The target was an ASCH domain-containing protein from Tupanvirus.

Target sequence: MKIWEKSIQNPSETPWADWIICGKKIWEGRLYRDDWTNVRVGDIIIFKYDNNNKNFKVVVTDLKYFIDFGEAFNTLGMGLVPVEGISVEDVVTFYKKYYSEADTIKYGVVAVGVKLL

Starting minibinder: NEEPTVEEVEEMMEELVGVLKEIEGLGGEPEEEDKLFALAQRFHSLFGEILEYVNELDEDDEEEKKIREQFLEALNTVKSRAKKKLRELNALSQ

Computed backbone of the complex, before any changes:
């Protein structure tokens, strides 16, 4: 069991952190690179946001691999992006704000199953 | 720092196809999950390196344009097959 410290974003349009805290979002999507290649089921992640003034802890419950965020959303739906009626095209656009298309091609996507502690 | 030769990239493409075939051979068993992620990591590493080489080819040079088209066609085929298999594996885990 390892403990990881990671940043997460919480903008008003897509409040990623609040969605996990309230239980609507149960999958966290990241590029499969760096530390993310070493995360295992049972690990703890401390997510920090709001310029590191806030945090919460999750346990890793599952790991799934996808070619890109569109495939991740097509499979995981609102558990990944809890917005009623959102298109896969809009989801991919949201993730492009954080990850370049080139990096997504180079690394692929891991969806990390999370449960609030 | 040195750029790969076309022969080295062809070897990467052969390895990429081999990795794809290993992925396609997976049955979706829980004990195969670590193997899937290791293969997926290798797949994207090779795919990305080949694509980087392809994107540096000069489209105004007729020989390099032909090489670019050949590699892009192969990469698109490999990506399509990988996507199909990953969808199958994810459906089995549901």
């Amino acid at each position: 069991m390892k403990i990881w410290e990671k940043s997460i974003q919480n903008p008003s349009e897509t409040p990623w952190a609040d969605w996990i805290i309230c239980g609507k979002k149960i999958w966290e999507g990241r590029l499969y690179r760096d530390d993310w290649t070493n995360v295992r089921v049972g690990d703890i992640i401390i997510f920090k946001y709001d310029n590191n003034n806030k945090n919460f802890k999750v346990v890793v419950t599952d790991l799934k691999y996808f070619i890109d965020f569109g495939e991740a959303f097509n499979t995981l739906g609102m558990g990944l992006v809890p917005v009623e009626g959102i298109s896969v095209e809009d989801v991919v656009t949201f993730y492009k704000k954080y990850y370049s298309e080139a990096d997504t091609i180079k690394y692929g996507v891991v969806a990390v199953g999370v449960k609030l502690l | 720092n040195e750029e790969p030769t076309v022969e080295e990239v062809e070897e990467m493409m052969e390895e990429l196809v081999g990795v794809l075939k290993e992925i396609e051979g997976l049955g979706g068993e829980p004990e195969e999950e670590d193997k899937l992620f290791a293969l997926a990591q290798r797949f994207h590493s090779l795919f990305g390196e080949i694509l980087e080489y392809v994107n540096e080819l000069d489209e105004d040079d007729e020989e390099e344009k032909k090489i670019r088209e050949q590699f892009l066609e192969a990469l698109n085929t490999v990506k399509s097959r990988a996507k199909k298999k990953l969808r199958e594996l994810n459906a089995l885990s549901q």

All structures and binding effects here were computed, and none was tested by experiment.

The first trial applied E33P+H44A+S93G to the starting binder. E33 sat near the target's like-charged D62, and S93 hydrogen-bonded to its K64. H44, on the binder's second helix, lay against the target's Y65, I67 and K106 to G108, hydrogen-bonding to Y65 and the backbone of I105 and G108. The variant was predicted to bind far more weakly, and it could not be placed reliably on the target. Alanine cannot make those side-chain bonds, a plausible cause, although proline and glycine may also have unsettled the helices.

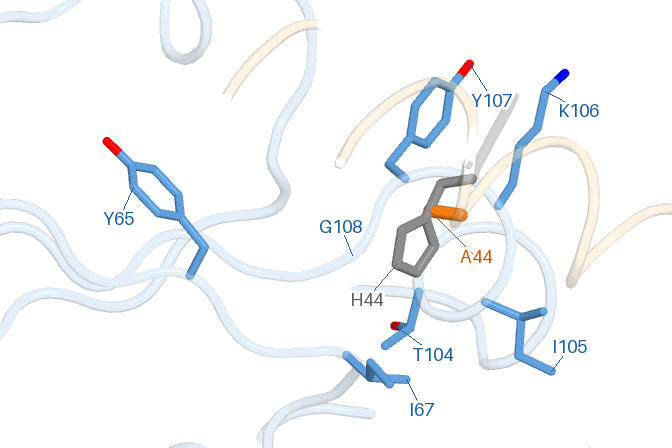
H44A near the target's Y65, I67 and T104 to G108, with the old side chain gray, the new one orange and target residues blue. Throughout, dashed lines are the polar contacts of just the one model drawn; the text goes by what most predictions agree on, which may be fewer bonds.

Q41F+K83N+S93D changed the binder residues touching the target's Y32, E71 and K64, respectively. Predicted binding was about the same, so the starting sequence remained the working design. F41 additionally reached the target's T37, N83 reached I67, and D93 formed a salt bridge with K64. These extra contacts brought no net benefit.

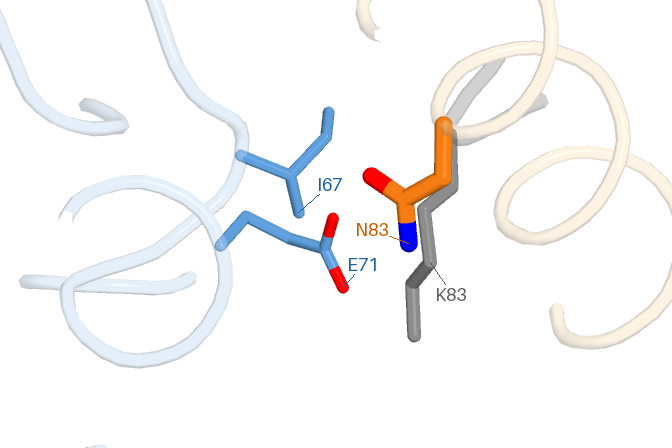
K83N beside the target's I67 and E71.

H44V+L51M replaced the histidine again, along with a leucine resting on the target's I105. This was a much poorer predicted binder, with no dependable binding mode. Valine cannot hydrogen-bond to Y65, and its branched side chain is less suited to a helix, though the methionine could have contributed too.

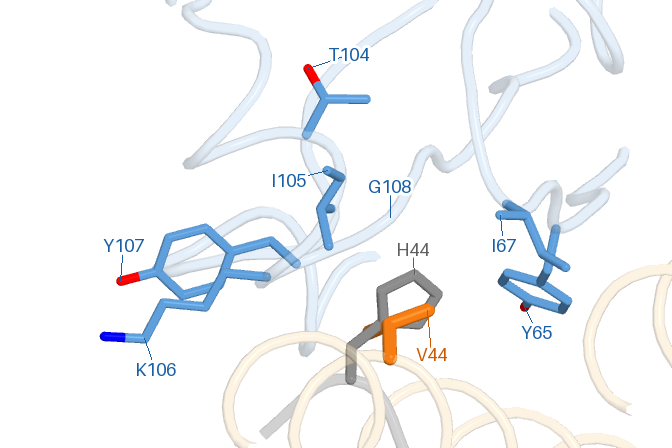
H44V with the target's Y65, I67 and T104 to G108.

Next came A40K+Q41W, at neighboring binder residues that contacted the target's Y65 and Y32. The pair was predicted to diminish binding sharply, and the model settled on no clear complex. Crowding seemed likely, especially where a long lysine replaced an alanine already against Y65.

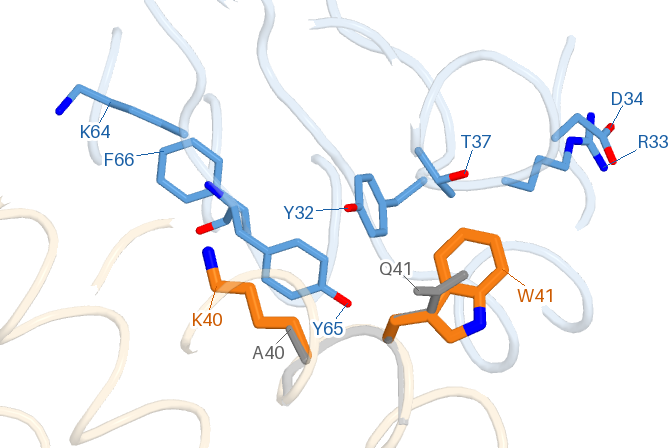
A40K+Q41W laid onto the earlier design's pose, near the target's Y32, T37 and Y65.

Q41E+H44N+F47I altered three second-helix positions: Q41 by the target's Y32, H44 by Y65, and F47 on I105. By the score it was far inferior, and its placement was uncertain. A new charge beside an aromatic ring, altered hydrogen-bond geometry and a smaller hydrophobic side chain were all possible causes.

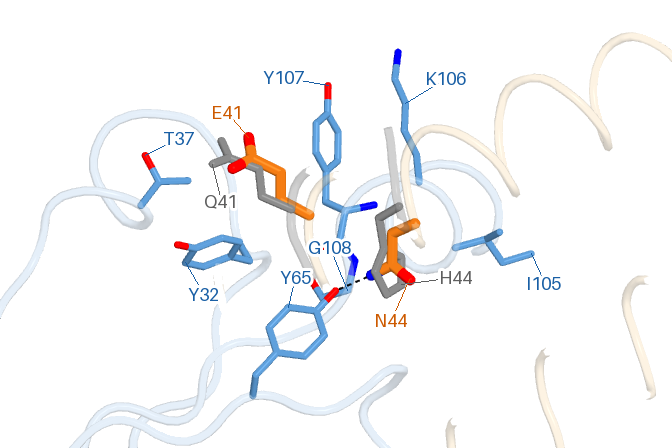
H44N and Q41E near the target's Y32, Y65 and I105 to G108.

With Q41D+S93W, the substitutions fell on the binder's contacts with the target's Y32 and K64. Binding was predicted to be much weaker, with no reliable docking. Position 41 had accepted phenylalanine, so an acid may have suited Y32 poorly, but the bulky tryptophan was not ruled out.

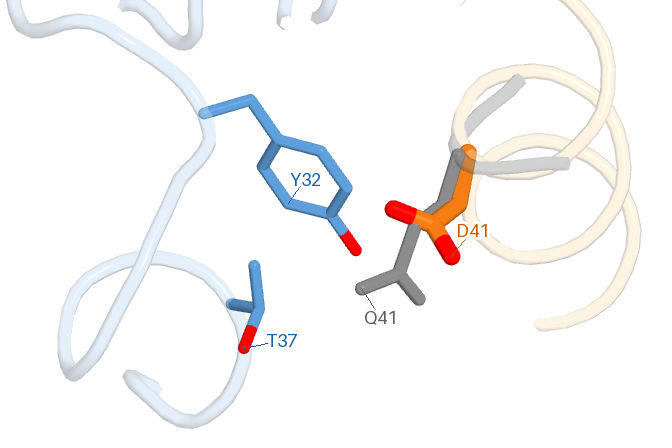
Q41D beside the target's Y32 and T37.

V9A+V78A shortened valines in the binder's first and third helices, neither in steady contact with the target. The result was a better predicted binder and became the working design. The alanines made no steady contact either, and H44 lost its bond to the target's G108 backbone, so the contacts did not explain the gain. Alanine's preference for helices, or a shift in the binder's own packing, might have.

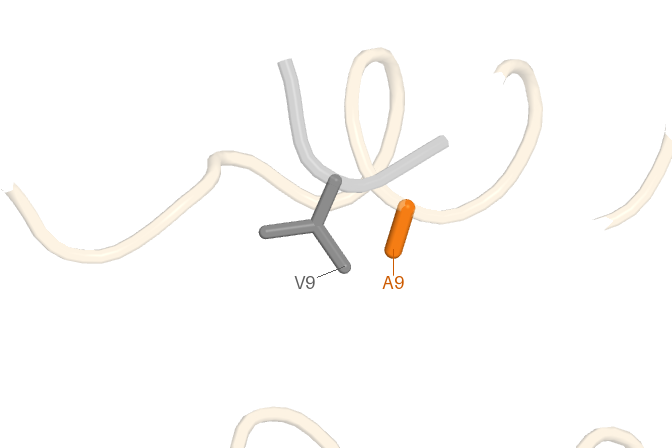
V9A, with no target residue close enough to be drawn.

In F47D+L51F+L86E, the binder's F47 and L51 had rested on the target's I105, and its third-helix L86 on Y65 and I67. The combination was predicted to diminish binding greatly and gave no trustworthy complex. Two carboxylates now faced largely nonpolar surfaces, where shedding their water would probably be costly.

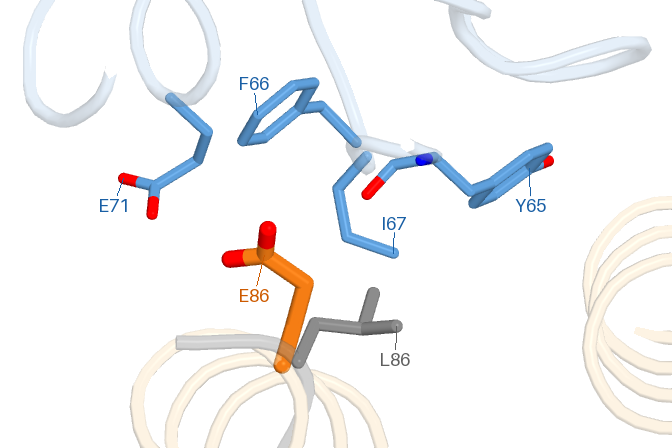
L86E laid onto the earlier design's pose, near the target's Y65, F66, I67 and E71.

Q41A+H44S+A91K involved the glutamine on the target's Y32, the histidine spanning Y65 and the I105 to G108 stretch, and an alanine without steady target contact. This variant was predicted to bind more tightly and took over as the working design. A41 still touched Y32, while S44 kept the hydrogen bond to Y65 and lay against Y107. K91 made no steady contact.

The binder also gained a hydrogen bond from its A40 backbone to the target's Y65, a backbone-to-backbone bond between its S45 and the target's K106, and contact between its K79 and I67. Its F37 and L86 lost their packing on V110 and I67, respectively. Smaller side chains may have let the second helix settle closer, although no substitution was tested alone.

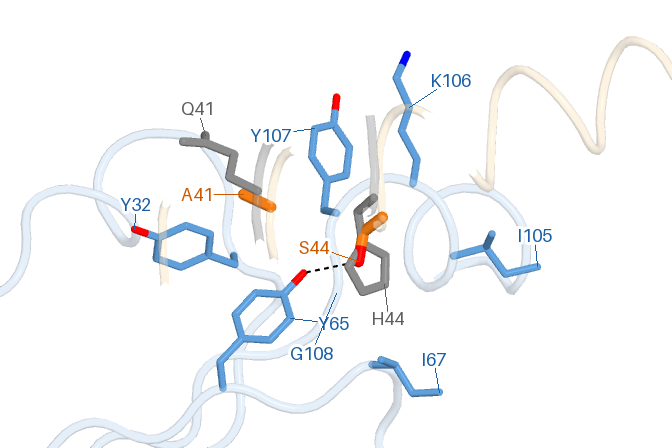
H44S and Q41A with the target's Y32, Y65, I67 and I105 to G108.

D34E+F47Q+K83Q followed. The binder's D34 grazed the target's R40, F47 lay on I105, and K83 touched I67 and E71. It proved far inferior by the score. All three contacts persisted, and the binder's F43 and L86 even gained contact with I67, so lost contacts were not the explanation. Polar glutamine may have been a poor partner for I105, and removing the positive charge near E71 may have added to the cost.

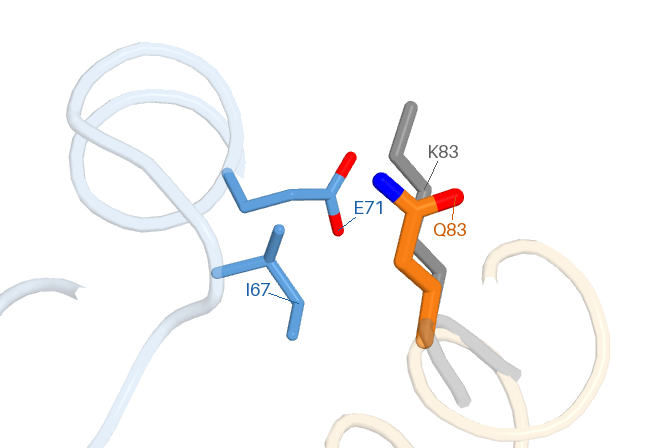
K83Q beside the target's I67 and E71.

L86I+R87N+N90Q reworked the third helix, where L86 only brushed the target's Y65 and I67, R87 formed a salt bridge with E71, and N90 lay on F66. Predicted binding was weaker. I86 packed against I67 and Q90 added hydrogen bonds involving K64 and Y65, but N87 offered E71 only a neutral hydrogen bond, and the binder's K79 left I67. Losing the salt bridge may have outweighed the additions.

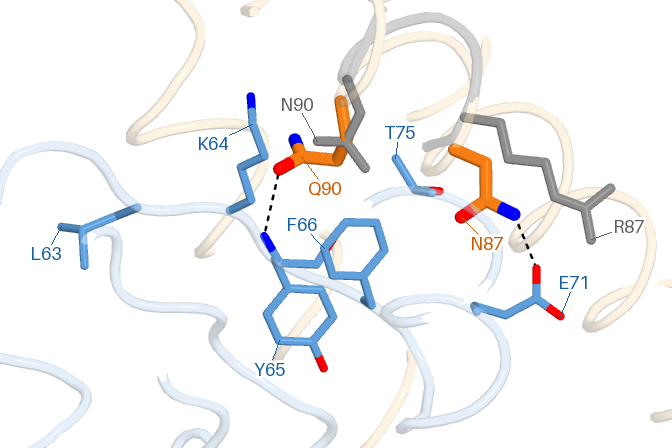
N90Q and R87N near the target's K64, Y65, F66 and E71.

E33R+D34H replaced two binder acids, one near the target's D62 and one just within reach of R40. The pair made a poorer predicted binder. R33 did turn a like-charge encounter into a salt bridge with D62, while H34 had no steady contact. The contacts left the decline unexplained, though acids near the start of a helix often stabilize it.

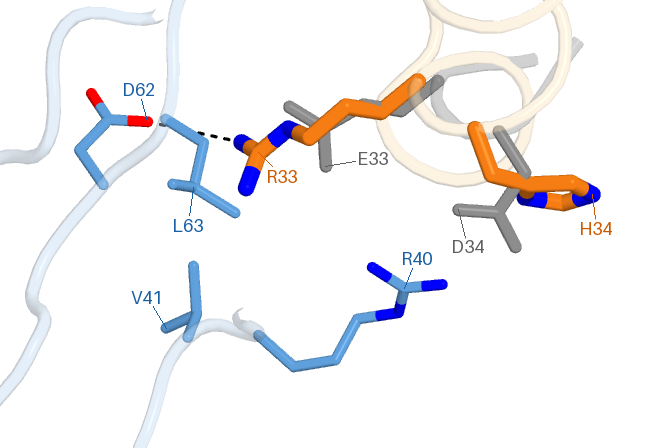
E33R+D34H near the target's R40 and D62.

S44T+F47Y+K83F changed the serine bonded to the target's Y65, the phenylalanine on I105 and the lysine by I67 and E71. It was predicted to bind much more weakly, and no convincing complex emerged. Threonine kept a hydroxyl, but its extra methyl may not have fitted so close to Y65. The two new aromatic side chains could equally have been responsible.

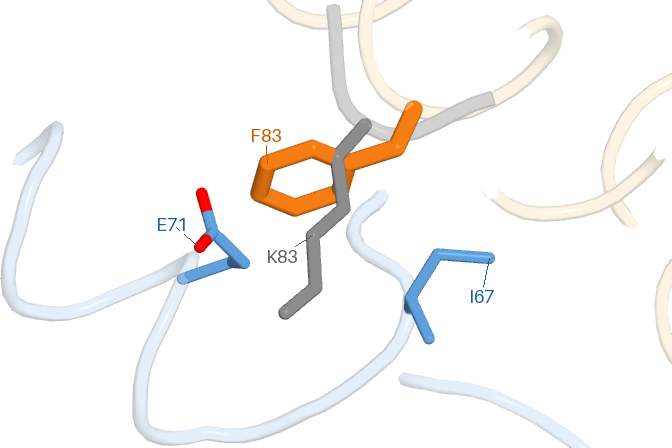
K83F beside the target's I67 and E71.

For A41E+L86V+Q94N, the binder's A41 had touched the target's Y32, L86 had skimmed Y65 and I67, and the terminal Q94 had no steady partner. The score rated it far inferior, with an unresolved binding mode. Once again an acid at 41 accompanied a large loss, suggesting that Y32 disfavored a neighboring carboxylate, though other substitutions were always present.

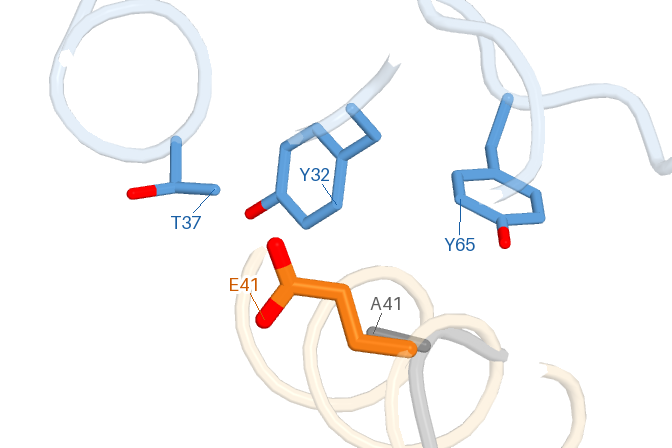
A41E laid onto the earlier design's pose, near the target's Y32, T37 and Y65.

A40E+N90E replaced the alanine that packed against and backbone-bonded to the target's Y65, and the asparagine on F66. These substitutions were predicted to diminish binding severely, leaving the docking uncertain. Position 40 had now fared badly with long side chains of either charge, which pointed to limited room. E90 also put a charge by an aromatic ring.

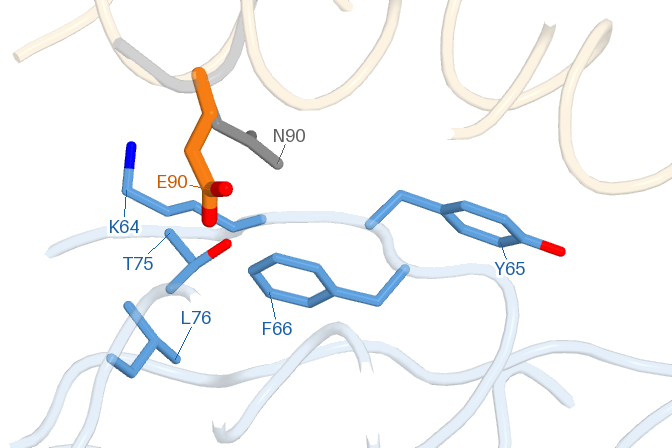
N90E laid onto the earlier design's pose, near the target's K64, Y65 and F66.

K66E+K79R+S80E lay in the binder's third helix, and of the three residues only K79 steadily touched the target, at I67. The set was predicted to boost binding and was adopted as the working design. R79 kept that contact and added a salt bridge with the target's D68, while E66 and E80 had no steady partners there. Arginine's reach and broad charged group offered the likeliest explanation, although the glutamates may have helped indirectly.

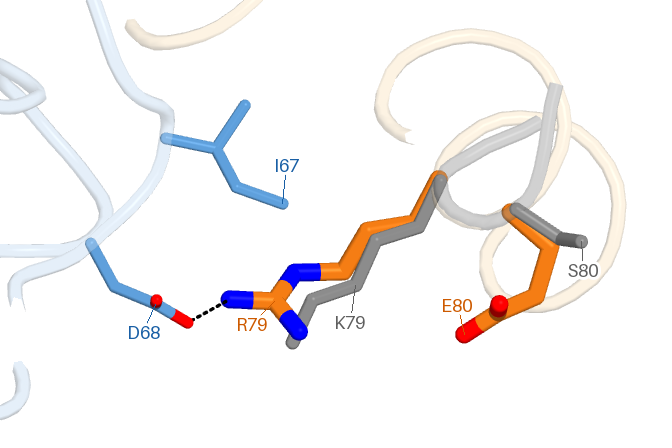
K79R and S80E near the target's I67 and D68.

D34E+F47M+N76S combined two binder positions then lacking steady target contact with the phenylalanine on the target's I105. The variant was inferior by the score. M47 scarcely reached I105, and the other two still made no steady contact. A flexible methionine probably covered the isoleucine less well than the ring had.

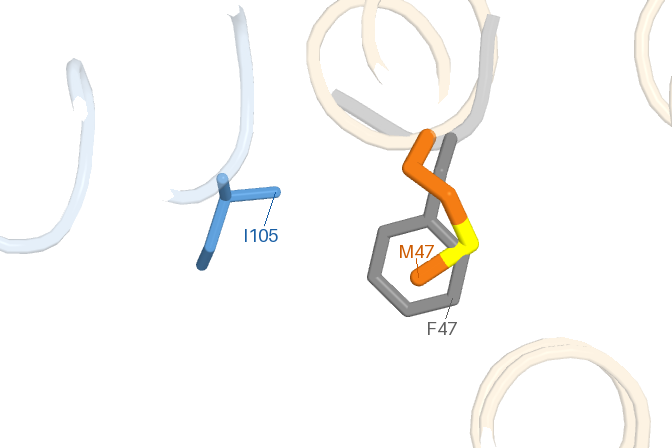
F47M beside the target's I105.

In K35E+S93P, the binder's K35 had no steady target partner, and S93 hydrogen-bonded to the target's K64. Predicted binding was essentially unchanged, and the working design was kept. Neither new residue made steady contact, suggesting that the bond to K64, at the very end of the helix, was dispensable.

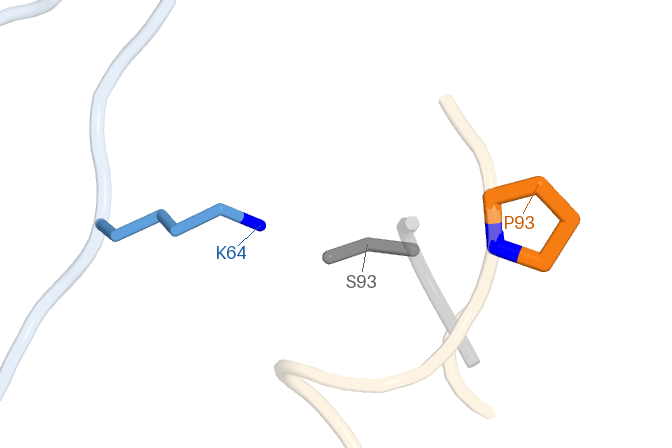
S93P beside the target's K64.

The best design overall therefore carried V9A+Q41A+H44S+K66E+V78A+K79R+S80E+A91K. It was a far better predicted binder than the start, with a confidently modeled interface.

Final sequence: NEEPTVEEAEEMMEELVGVLKEIEGLGGEPEEEDKLFALAARFSSLFGEILEYVNELDEDDEEEKEIREQFLEALNTARERAKKKLRELNKLSQ

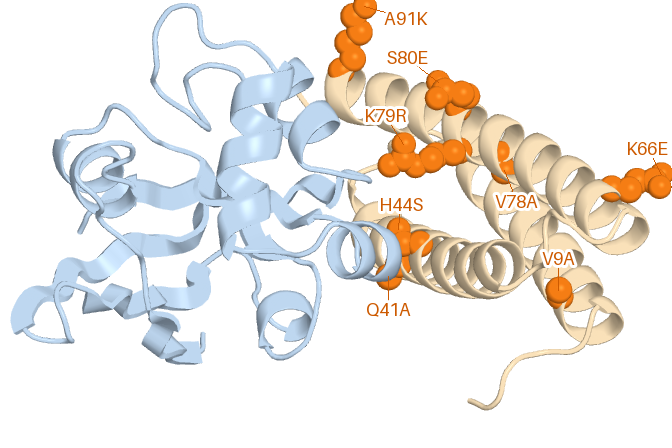
The whole final complex, with the target pale blue, the binder pale orange and side chains that differ from the start as orange spheres.

The predictions favored a second helix lying close against the target's Y32 and Y65, with alanines at binder positions 40 and 41 and a small hydrogen-bonding serine at 44. Backbone bonds from A40 to the target's Y65 and from S45 to its K106 accompanied that fit. Phenylalanines flanked this stretch: F47 covered the target's I105, and every variant replacing it scored lower, while F37, never varied, lay across Y32 and L63 to Y65.

On the third helix, the predictions favored arginines at binder positions 79 and 87 to pair with the target's D68 and E71, a nonpolar residue at 86 against I67, and asparagine at 90 on F66. Position 93 appeared tolerant. They disfavored long side chains at 40, acids at 41, nonpolar or branched replacements at 44, and polar groups facing I105, though all of this was inferred from combined substitutions. Extra contacts, even new salt bridges to the target's D62 or K64, were not enough by themselves to improve predicted binding.